# Side-chain changes in a minibinder designed against CcdB

CcdB, here from Betaproteobacteria, belongs to a family of bacterial toxins known for poisoning DNA gyrase. The site considered comprised a proline-containing loop, a nearby loop and strand, and the end of the C-terminal helix.

Target sequence: MQYDVFDNPSPRTRDTYPYVLDIQSDLLRSLPTRMVAPLAATSLAASQLPSRLCPVIPINGRKLTLVPFEAAPLDKRFLKKSIANAKNRADDIVAAMDAVISGI

Starting binder, 93 residues: MSKEEKKEIKKLQAKLEKLLKKLPNGLDEEFLNMMAKELDGEEVEKLHEHYKKQILELAQNGDTKDKKVFKKIRKLAFYMFVLQQVSMVKELQ

In silico complex, binder last:
């Protein structure tokens, strides 16, 4: 479901990006892939990123930083059980994606 | 990073910027396919990692509330987003 949060399936990046956020429209749920954006673990470096581009989103009591310029489609088979849903922050997430896409 | 690596990255940055001058009214499949032919996977990865590093340096060293700093970060973020889409097109081929 859109704005669902999943464990990052990639072992290589999981320490930096523990979770991924599903940003794909639910109208496209039959597609084999989902557009996801990583949620970075809170660190001093991540907290310096501009909030309009990289909003901080609380997930299950953790502060995570959305990194919209790392968004990529991911095979649906790698997205297991959702651990949270960030629909209550949809406006901030959409604004961040728009800031990246419209940055030309 | 060695002098040769710095020179290579500079050439790749110029190449990317030249390709992006051809950008139509949006990122379409034809444009991304063209970029995927012009940049190999290693070049895409080097550029993506380089821009990620630049964003982090600007965020750490600059005032991200400064409009000039923020505008530069957005531009680099857009470049990274395009490179990510190009990488995905290459995997489908």
């Amino acid at each position: 479901m859109q704005y669902d949060v999943f464990d990052n399936p990639s072992p290589r990046t999981r320490d930096t990006y523990p979770y991924v956020l599903d940003i794909q429209s639910d109208l496209l749920r039959s597609l084999p892939t989902r557009m996801v954006a990583p949620l970075a673990a809170t660190s001093l470096a991540a907290s310096q990123l501009p909030s309009r581009l990289c909003p901080v989103i609380p997930i299950n009591g953790r502060k995570l930083t959305l990194v919209p310029f790392e968004a990529a489609p991911l095979d649906k088979r790698f997205l297991k059980k959702s651990i949270a849903n960030a629909k209550n922050r949809a406006d901030d997430i959409v604004a961040a994606m728009d800031a990246v896409i419209s940055g030309i | 990073m060695s002098k040769e690596e710095k020179k290579e990255i500079k050439k790749l940055q110029a190449k990317l910027e030249k390709l992006l001058k051809k950008l139509p009214n949006g990122l379409d499949e034809e444009f991304l396919n063209m970029m995927a032919k012009e940049l190999d996977g290693e070049e895409v990865e080097k550029l993506h990692e380089h821009y990620k590093k630049q964003i982090l340096e600007l965020a750490q060293n600059g005032d991200t509330k400064d409009k000039k700093v923020f505008k530069k970060i957005r531009k680099l973020a857009f470049y990274m987003f395009v490179l990510q889409q190009v990488s995905m097109v290459k995997e489908l081929q």

All structures and outcomes were computational predictions, and none was measured. Each mutant was compared with the parent, meaning the best design at that point. Mutations always refer to the binder, which faced CcdB mainly through helices 3 and 4.

## The face formed by helices 3 and 4

The I55T/F70I mutant was a poorer predicted binder than the starting design. Binder Phe70, in helix 4, had rested against CcdB Pro50 and Arg52, while Ile55, in helix 3, had grazed CcdB Leu49 and Phe69. The mutant could not be docked reliably, so its contacts were unknown, but losing a broad ring over the proline was a plausible cause.

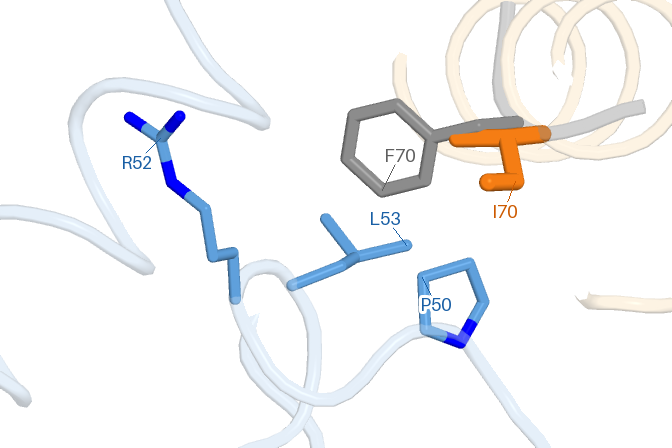
F70I near CcdB Pro50, Arg52 and Leu53, with the old side chain gray, the new one orange and target residues blue, as in all close-ups. Each close-up shows one of several predicted models, with close polar atoms joined by dashes; the text follows the consensus of the predictions, so the two can differ.

A77G with F81Y, both in helix 4, gave a poorer predicted binder. The original alanine had met CcdB Phe69, and the phenylalanine had met CcdB Val100. No dependable pose emerged. Glycine tends to loosen helices, and tyrosine would bring a hydroxyl into nonpolar surroundings; either could have contributed.

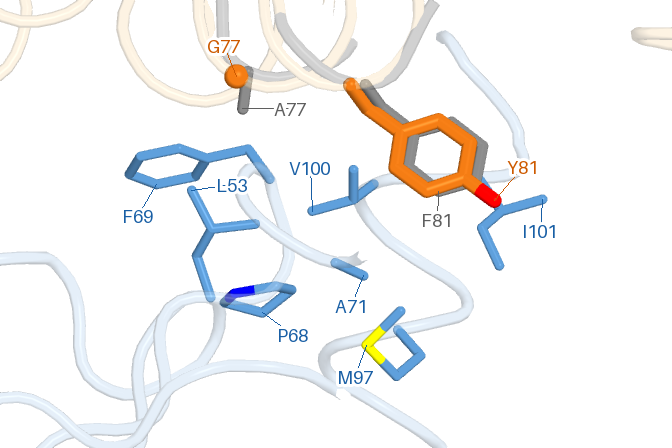
F81Y and A77G near CcdB Phe69, Val100 and Ile101.

Combining A59S and T64M produced a poorer predicted binder, with an uncertain placement. Binder Ala59 had lain against CcdB Gln48 and Leu49, and Thr64, in the loop between helices 3 and 4, against CcdB Pro50. Added polarity at the first position or added length at the second may have disturbed the fit.

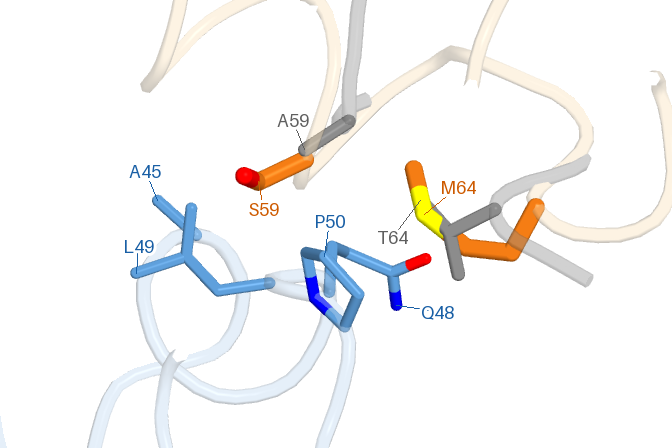
A59S and T64M, laid onto the parent's pose, near CcdB Gln48, Leu49 and Pro50.

The K52H/T64L mutant was likewise a poorer predicted binder and had no reliable pose. Binder Lys52, in helix 3, had only brushed CcdB Tyr17. Leucine, like methionine, removed the threonine hydroxyl and added bulk beside CcdB Pro50, although the lost lysine charge might also have mattered.

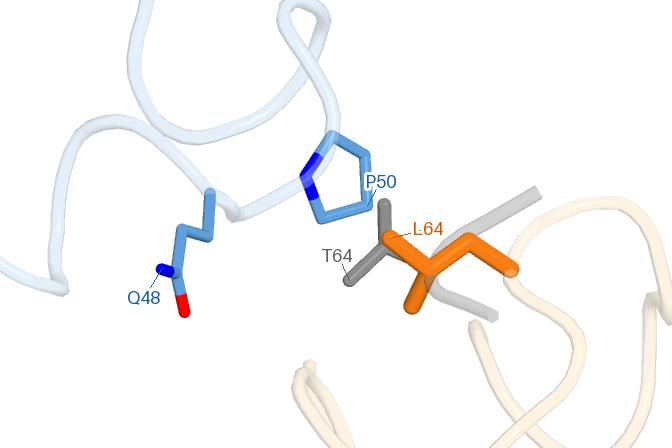
T64L beside CcdB Gln48 and Pro50.

A59E and F70Y together made a poorer predicted binder, whose position on the target was unresolved. Glutamate introduced a large, charged group where alanine had met CcdB Leu49. Tyrosine preserved the ring that had covered CcdB Pro50 and Arg52, but its own effect could not be separated.

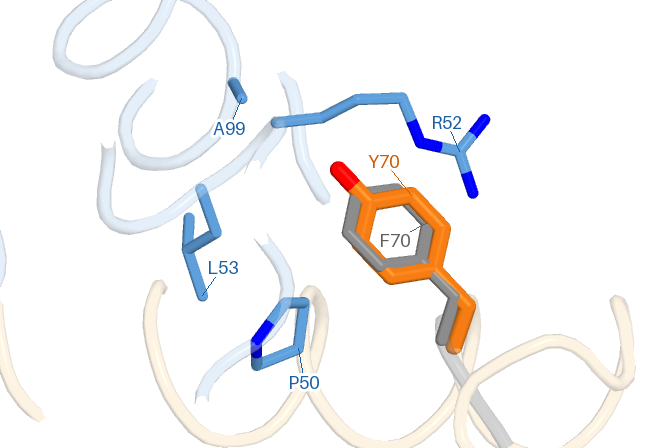
F70Y near CcdB Pro50, Arg52, Leu53 and Ala99.

Pairing I73Y with F81Y also gave a poorer predicted binder. Binder Ile73, in helix 4, had contacted CcdB Pro50, and Phe81 had contacted CcdB Val100. With no trustworthy pose, crowding or poorly accommodated hydroxyls at these nonpolar contacts remained only possibilities.

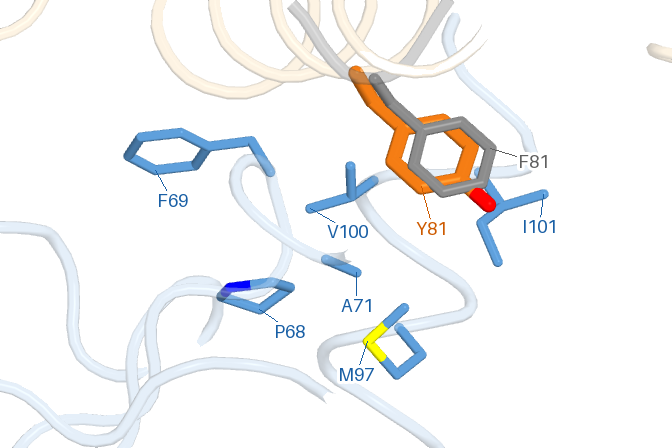
F81Y near CcdB Phe69, Met97 and Val100.

The mutant carrying A59V and R74M was a poorer predicted binder and could not be placed with confidence. Binder Arg74, in helix 4, had hydrogen-bonded to the backbone of CcdB Ala99 and lain against that residue and CcdB Gly103. Methionine cannot donate such a bond, and valine may have been too bulky beside CcdB Gln48 and Leu49.

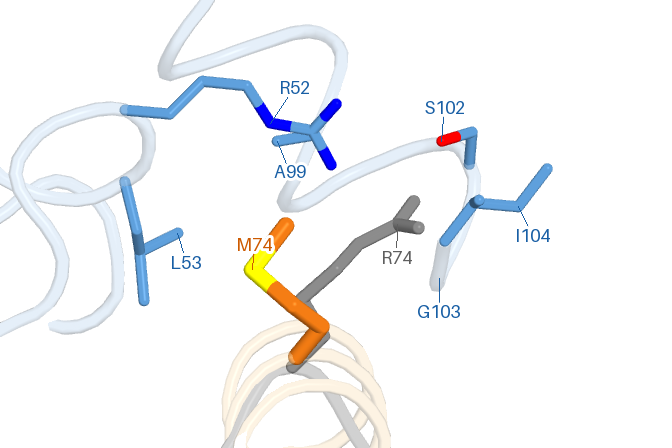
R74M near CcdB Ala99, Ser102 and Gly103.

## The aromatic positions of helix 4

F70W with I73V was neither a better nor a poorer predicted binder. The tryptophan kept the contact with CcdB Arg52 and traded Pro50 for Leu53 and Ala99, while the shorter valine only skimmed CcdB Pro50 and Leu53. Binder Ile55 moved against those two residues, but Ala59 lost its contacts and His48 lost its hydrogen bond to CcdB Glu70. Gains and losses apparently balanced, and the parent was retained.

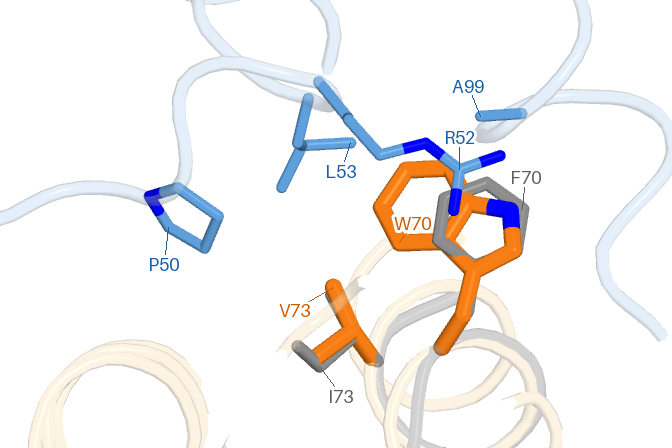
F70W and I73V, with the parent laid onto the new pose, near CcdB Pro50, Arg52, Leu53 and Ala99.

T64L combined with F81M yielded a poorer predicted binder with no dependable pose. Methionine kept position 81 hydrophobic but lacked the rigid, flat ring that had met CcdB Val100. Because T64L had already appeared in a poorer mutant, the methionine was not necessarily responsible.

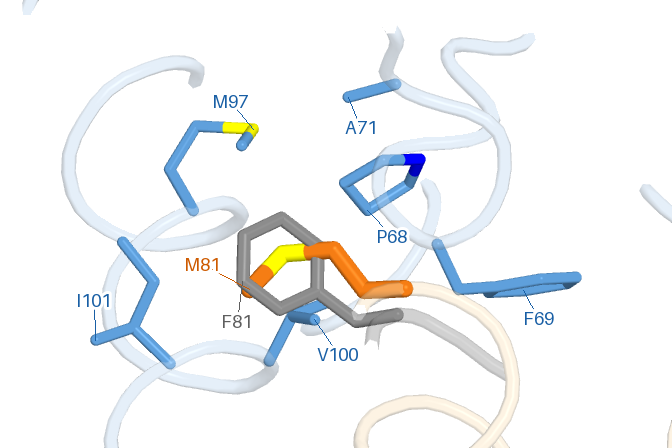
F81M near CcdB Phe69, Val100 and Ile101.

The K52V/F70W mutant was about as good a predicted binder as the parent, which stayed in place. Tryptophan again reached CcdB Arg52, Leu53 and Ala99, and the valine faintly touched CcdB Leu49 instead of Tyr17. Binder Ile55 and Leu56 gained packing, whereas the His48 hydrogen bond and Ala59 contacts again disappeared. The larger ring thus seemed to be accommodated by a shift of helix 3.

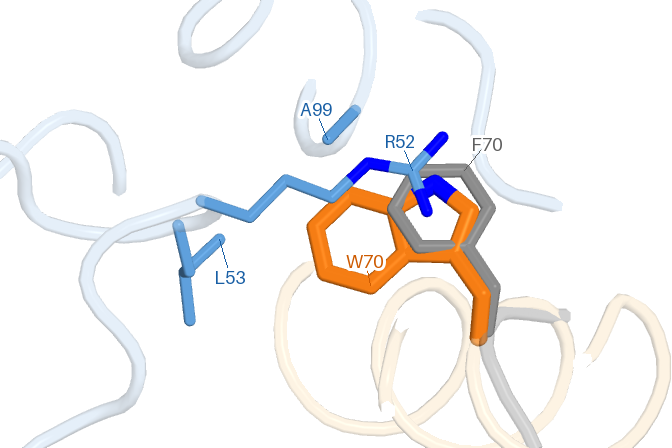
F70W, with the parent laid onto the new pose, near CcdB Arg52, Leu53 and Ala99.

I55V plus F78D resulted in a poorer predicted binder, for which no pose was reliable. Binder Phe78, in helix 4, had packed against CcdB Ile101 and Ile104. A small, charged aspartate is ill suited to two isoleucines and was a likelier cause than trimming the marginal contact at position 55.

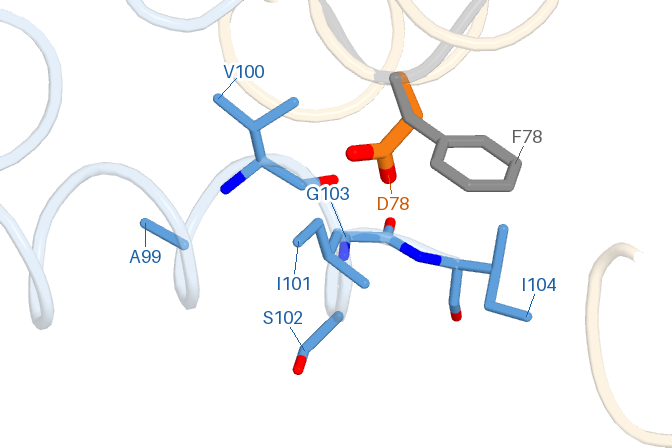
F78D, laid onto the parent's pose, near CcdB Ile101, Gly103 and Ile104.

The A77P/F81W mutant was a poorer predicted binder, again without a settled pose. Proline interrupts helical hydrogen bonding and may have distorted helix 4 where it crossed CcdB Phe69. The tryptophan would also have needed more room beside CcdB Val100.

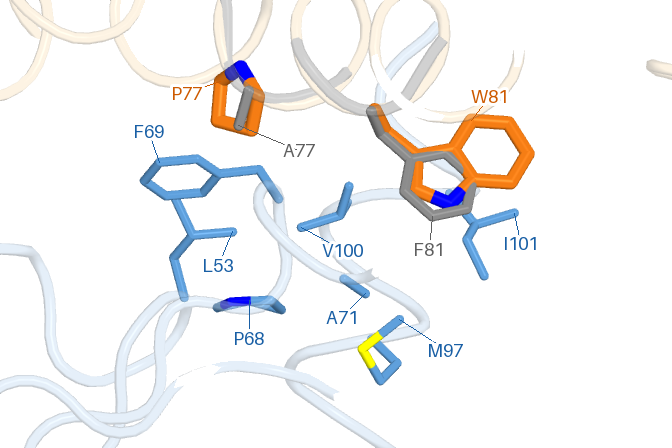
F81W and A77P, laid onto the parent's pose, near CcdB Phe69, Val100 and Ile101.

## The flanks of the interface

L56F with M88V gave a better predicted binder and became the parent. In helix 3, phenylalanine kept the leucine's contact with CcdB Leu49 and extended to Ala45. In helix 4, valine met CcdB Pro73 as methionine had. Binder Phe81 gained CcdB Ala71, while Ala59 lost CcdB Gln48. Wider nonpolar coverage by the new ring was a reasonable explanation, though neither mutation was tested alone.

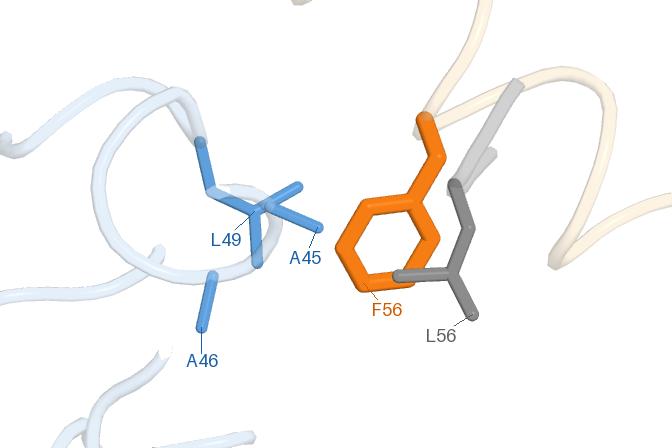
L56F near CcdB Ala45, Ala46 and Leu49.

Adding D28N and M80I made a far better predicted binder, and both were carried forward. Binder position 28, in a loop, had no persistent target contact either way. Isoleucine at position 80, in helix 4, met CcdB Phe69 just as methionine had. Binder Ala59 regained CcdB Gln48, and Lys52 lost a salt bridge that it made with CcdB Glu70 in the parent. A less flexible side chain against the target's ring might have helped, but the contacts did not explain so large a gain.

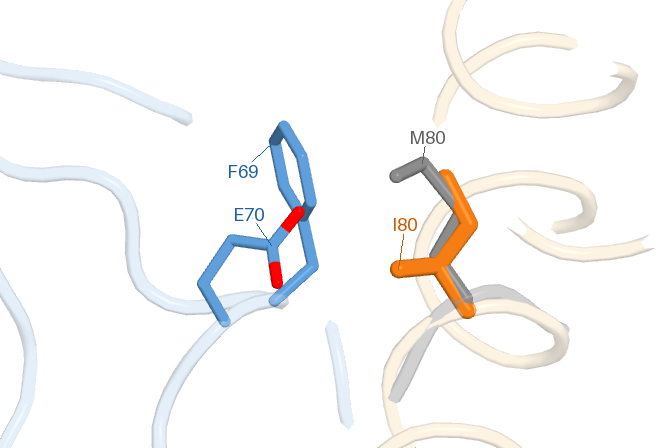
M80I beside CcdB Phe69 and Glu70.

The N25G/Q84K mutant was a better predicted binder and replaced the parent. Binder loop position 25 made no lasting target contact. In helix 4, lysine gave up the glutamine's hydrogen bond to the backbone of CcdB Glu70 but still lay against Glu70 and Ala72. Binder Lys52 recovered its salt bridge, Ile55 packed against CcdB Leu49, and Phe56 reached CcdB Ala46. Extra positive charge near the glutamate may have helped, although the glycine could also have contributed.

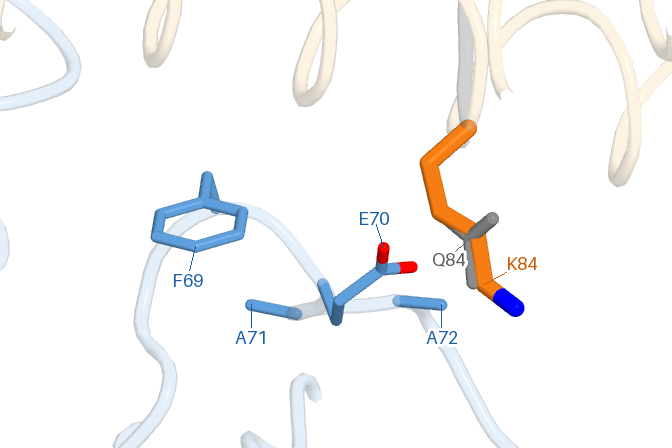
Q84K near CcdB Glu70, Ala71 and Ala72.

## The surface around CcdB Pro50

H48L together with F70V produced a far poorer predicted binder. Leucine, in helix 3, could not replace the histidine's hydrogen bond to CcdB Glu70, and valine left CcdB Arg52 and scarcely reached Pro50. Binder Thr64 also lost CcdB Pro50, and Arg74 lost a hydrogen bond to the backbone of CcdB Ser102. New packing by binder Lys52, Phe56 and Ile73 evidently did not compensate.

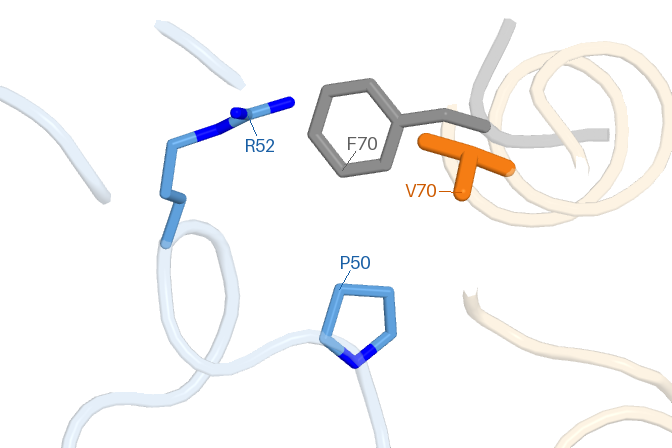
F70V near CcdB Pro50 and Arg52.

With L27V and I73L, the mutant was a better predicted binder and became the parent. Binder loop position 27 had no stable target contact before or after, and leucine at position 73 met CcdB Pro50 as isoleucine had. The contacts offered no explanation, though leucine's greater helix preference might have steadied helix 4.

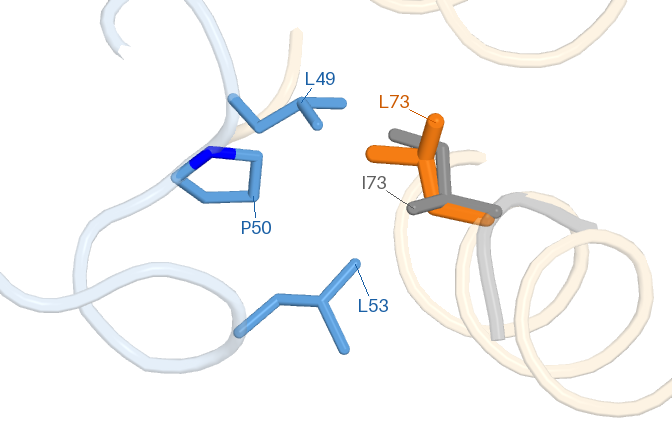
I73L near CcdB Leu49, Pro50 and Leu53.

F56K and F70K gave a far poorer predicted binder. Lysine at position 56 kept CcdB Ala45 but lost Ala46 and Leu49, while lysine at position 70 hardly touched CcdB Pro50 and left Arg52, whose charge may have repelled it. Despite some new packing, the binder also lost the Lys52 salt bridge, the Thr64 contact and the Arg74 hydrogen bond to CcdB Ala99. Flexible, charged chains seemed poor substitutes for these rings.

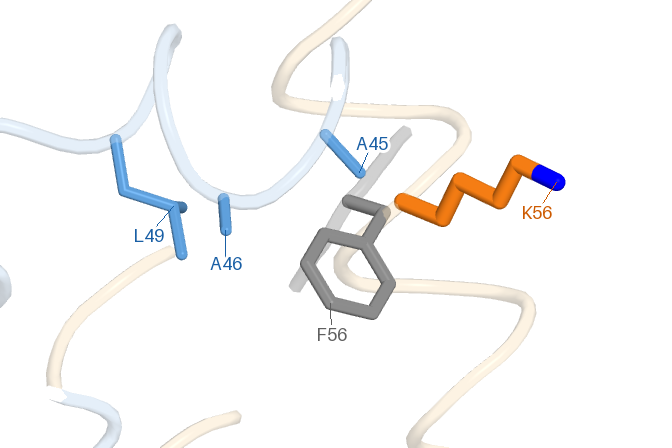
F56K near CcdB Ala45, Ala46 and Leu49.

The L58V/F70D mutant was a far poorer predicted binder. Binder position 58, in helix 3, made no consistent target contact. Aspartate formed a salt bridge with CcdB Arg52 but no longer covered Pro50, and binder Arg74 lost its backbone hydrogen bonds and its contact with CcdB Gly103. Complementary charge apparently could not replace aromatic packing.

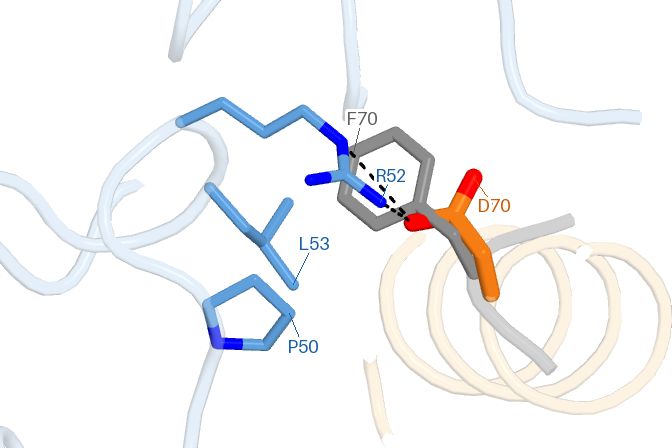
F70D near CcdB Pro50, Arg52 and Leu53.

## The complete interface

The best design carried N25G, L27V, D28N, L56F, I73L, M80I, Q84K and M88V. It was a far better predicted binder than the starting design, and its interface was modelled with confidence.

Final binder: MSKEEKKEIKKLQAKLEKLLKKLPGGVNEEFLNMMAKELDGEEVEKLHEHYKKQIFELAQNGDTKDKKVFKKLRKLAFYIFVLKQVSVVKELQ

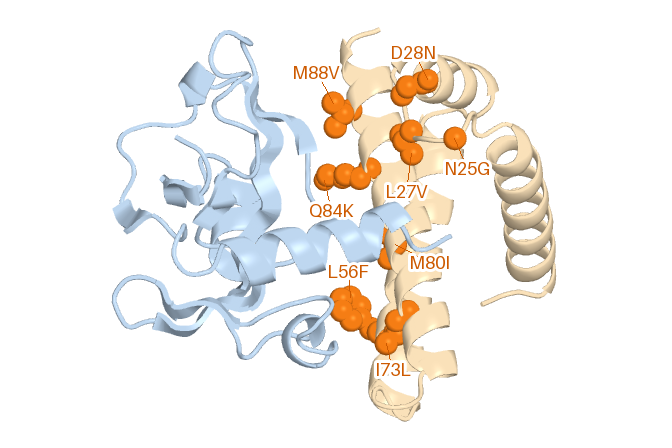
The final complex, with CcdB pale blue, the binder pale orange and side chains that differ from the start as orange spheres.

Because mutations came in pairs, preferences at single positions remained inferences. Around the CcdB Leu49–Pro50 loop, the predictions favored an aromatic ring at binder position 70, with phenylalanine retained and tryptophan tolerated. They also favored phenylalanine at 56, leucine at 73, and the compact Ala59 and Thr64. Across CcdB Phe69 and the C-terminal residues, they favored a nonpolar helix 4 face made of binder Ala77, Phe78, Ile80 and Phe81, with Val88 reaching CcdB Pro73.

The favored polar groups bordered this core. In the final model, binder Arg74 hydrogen-bonded to the backbone of CcdB Ala99 and Ser102, and Gln85 to that of CcdB Ala71. CcdB Glu70 received a hydrogen bond from binder His48 and salt bridges from Lys52 and Lys84.

The predictions argued against aliphatic or charged residues at binder position 70, charge at 56 or 78, glycine or proline at 77, larger side chains at 59 and 64, and the replacements tried at 81. They likewise disfavored mutants that removed the hydrogen-bonding groups of His48 or Arg74.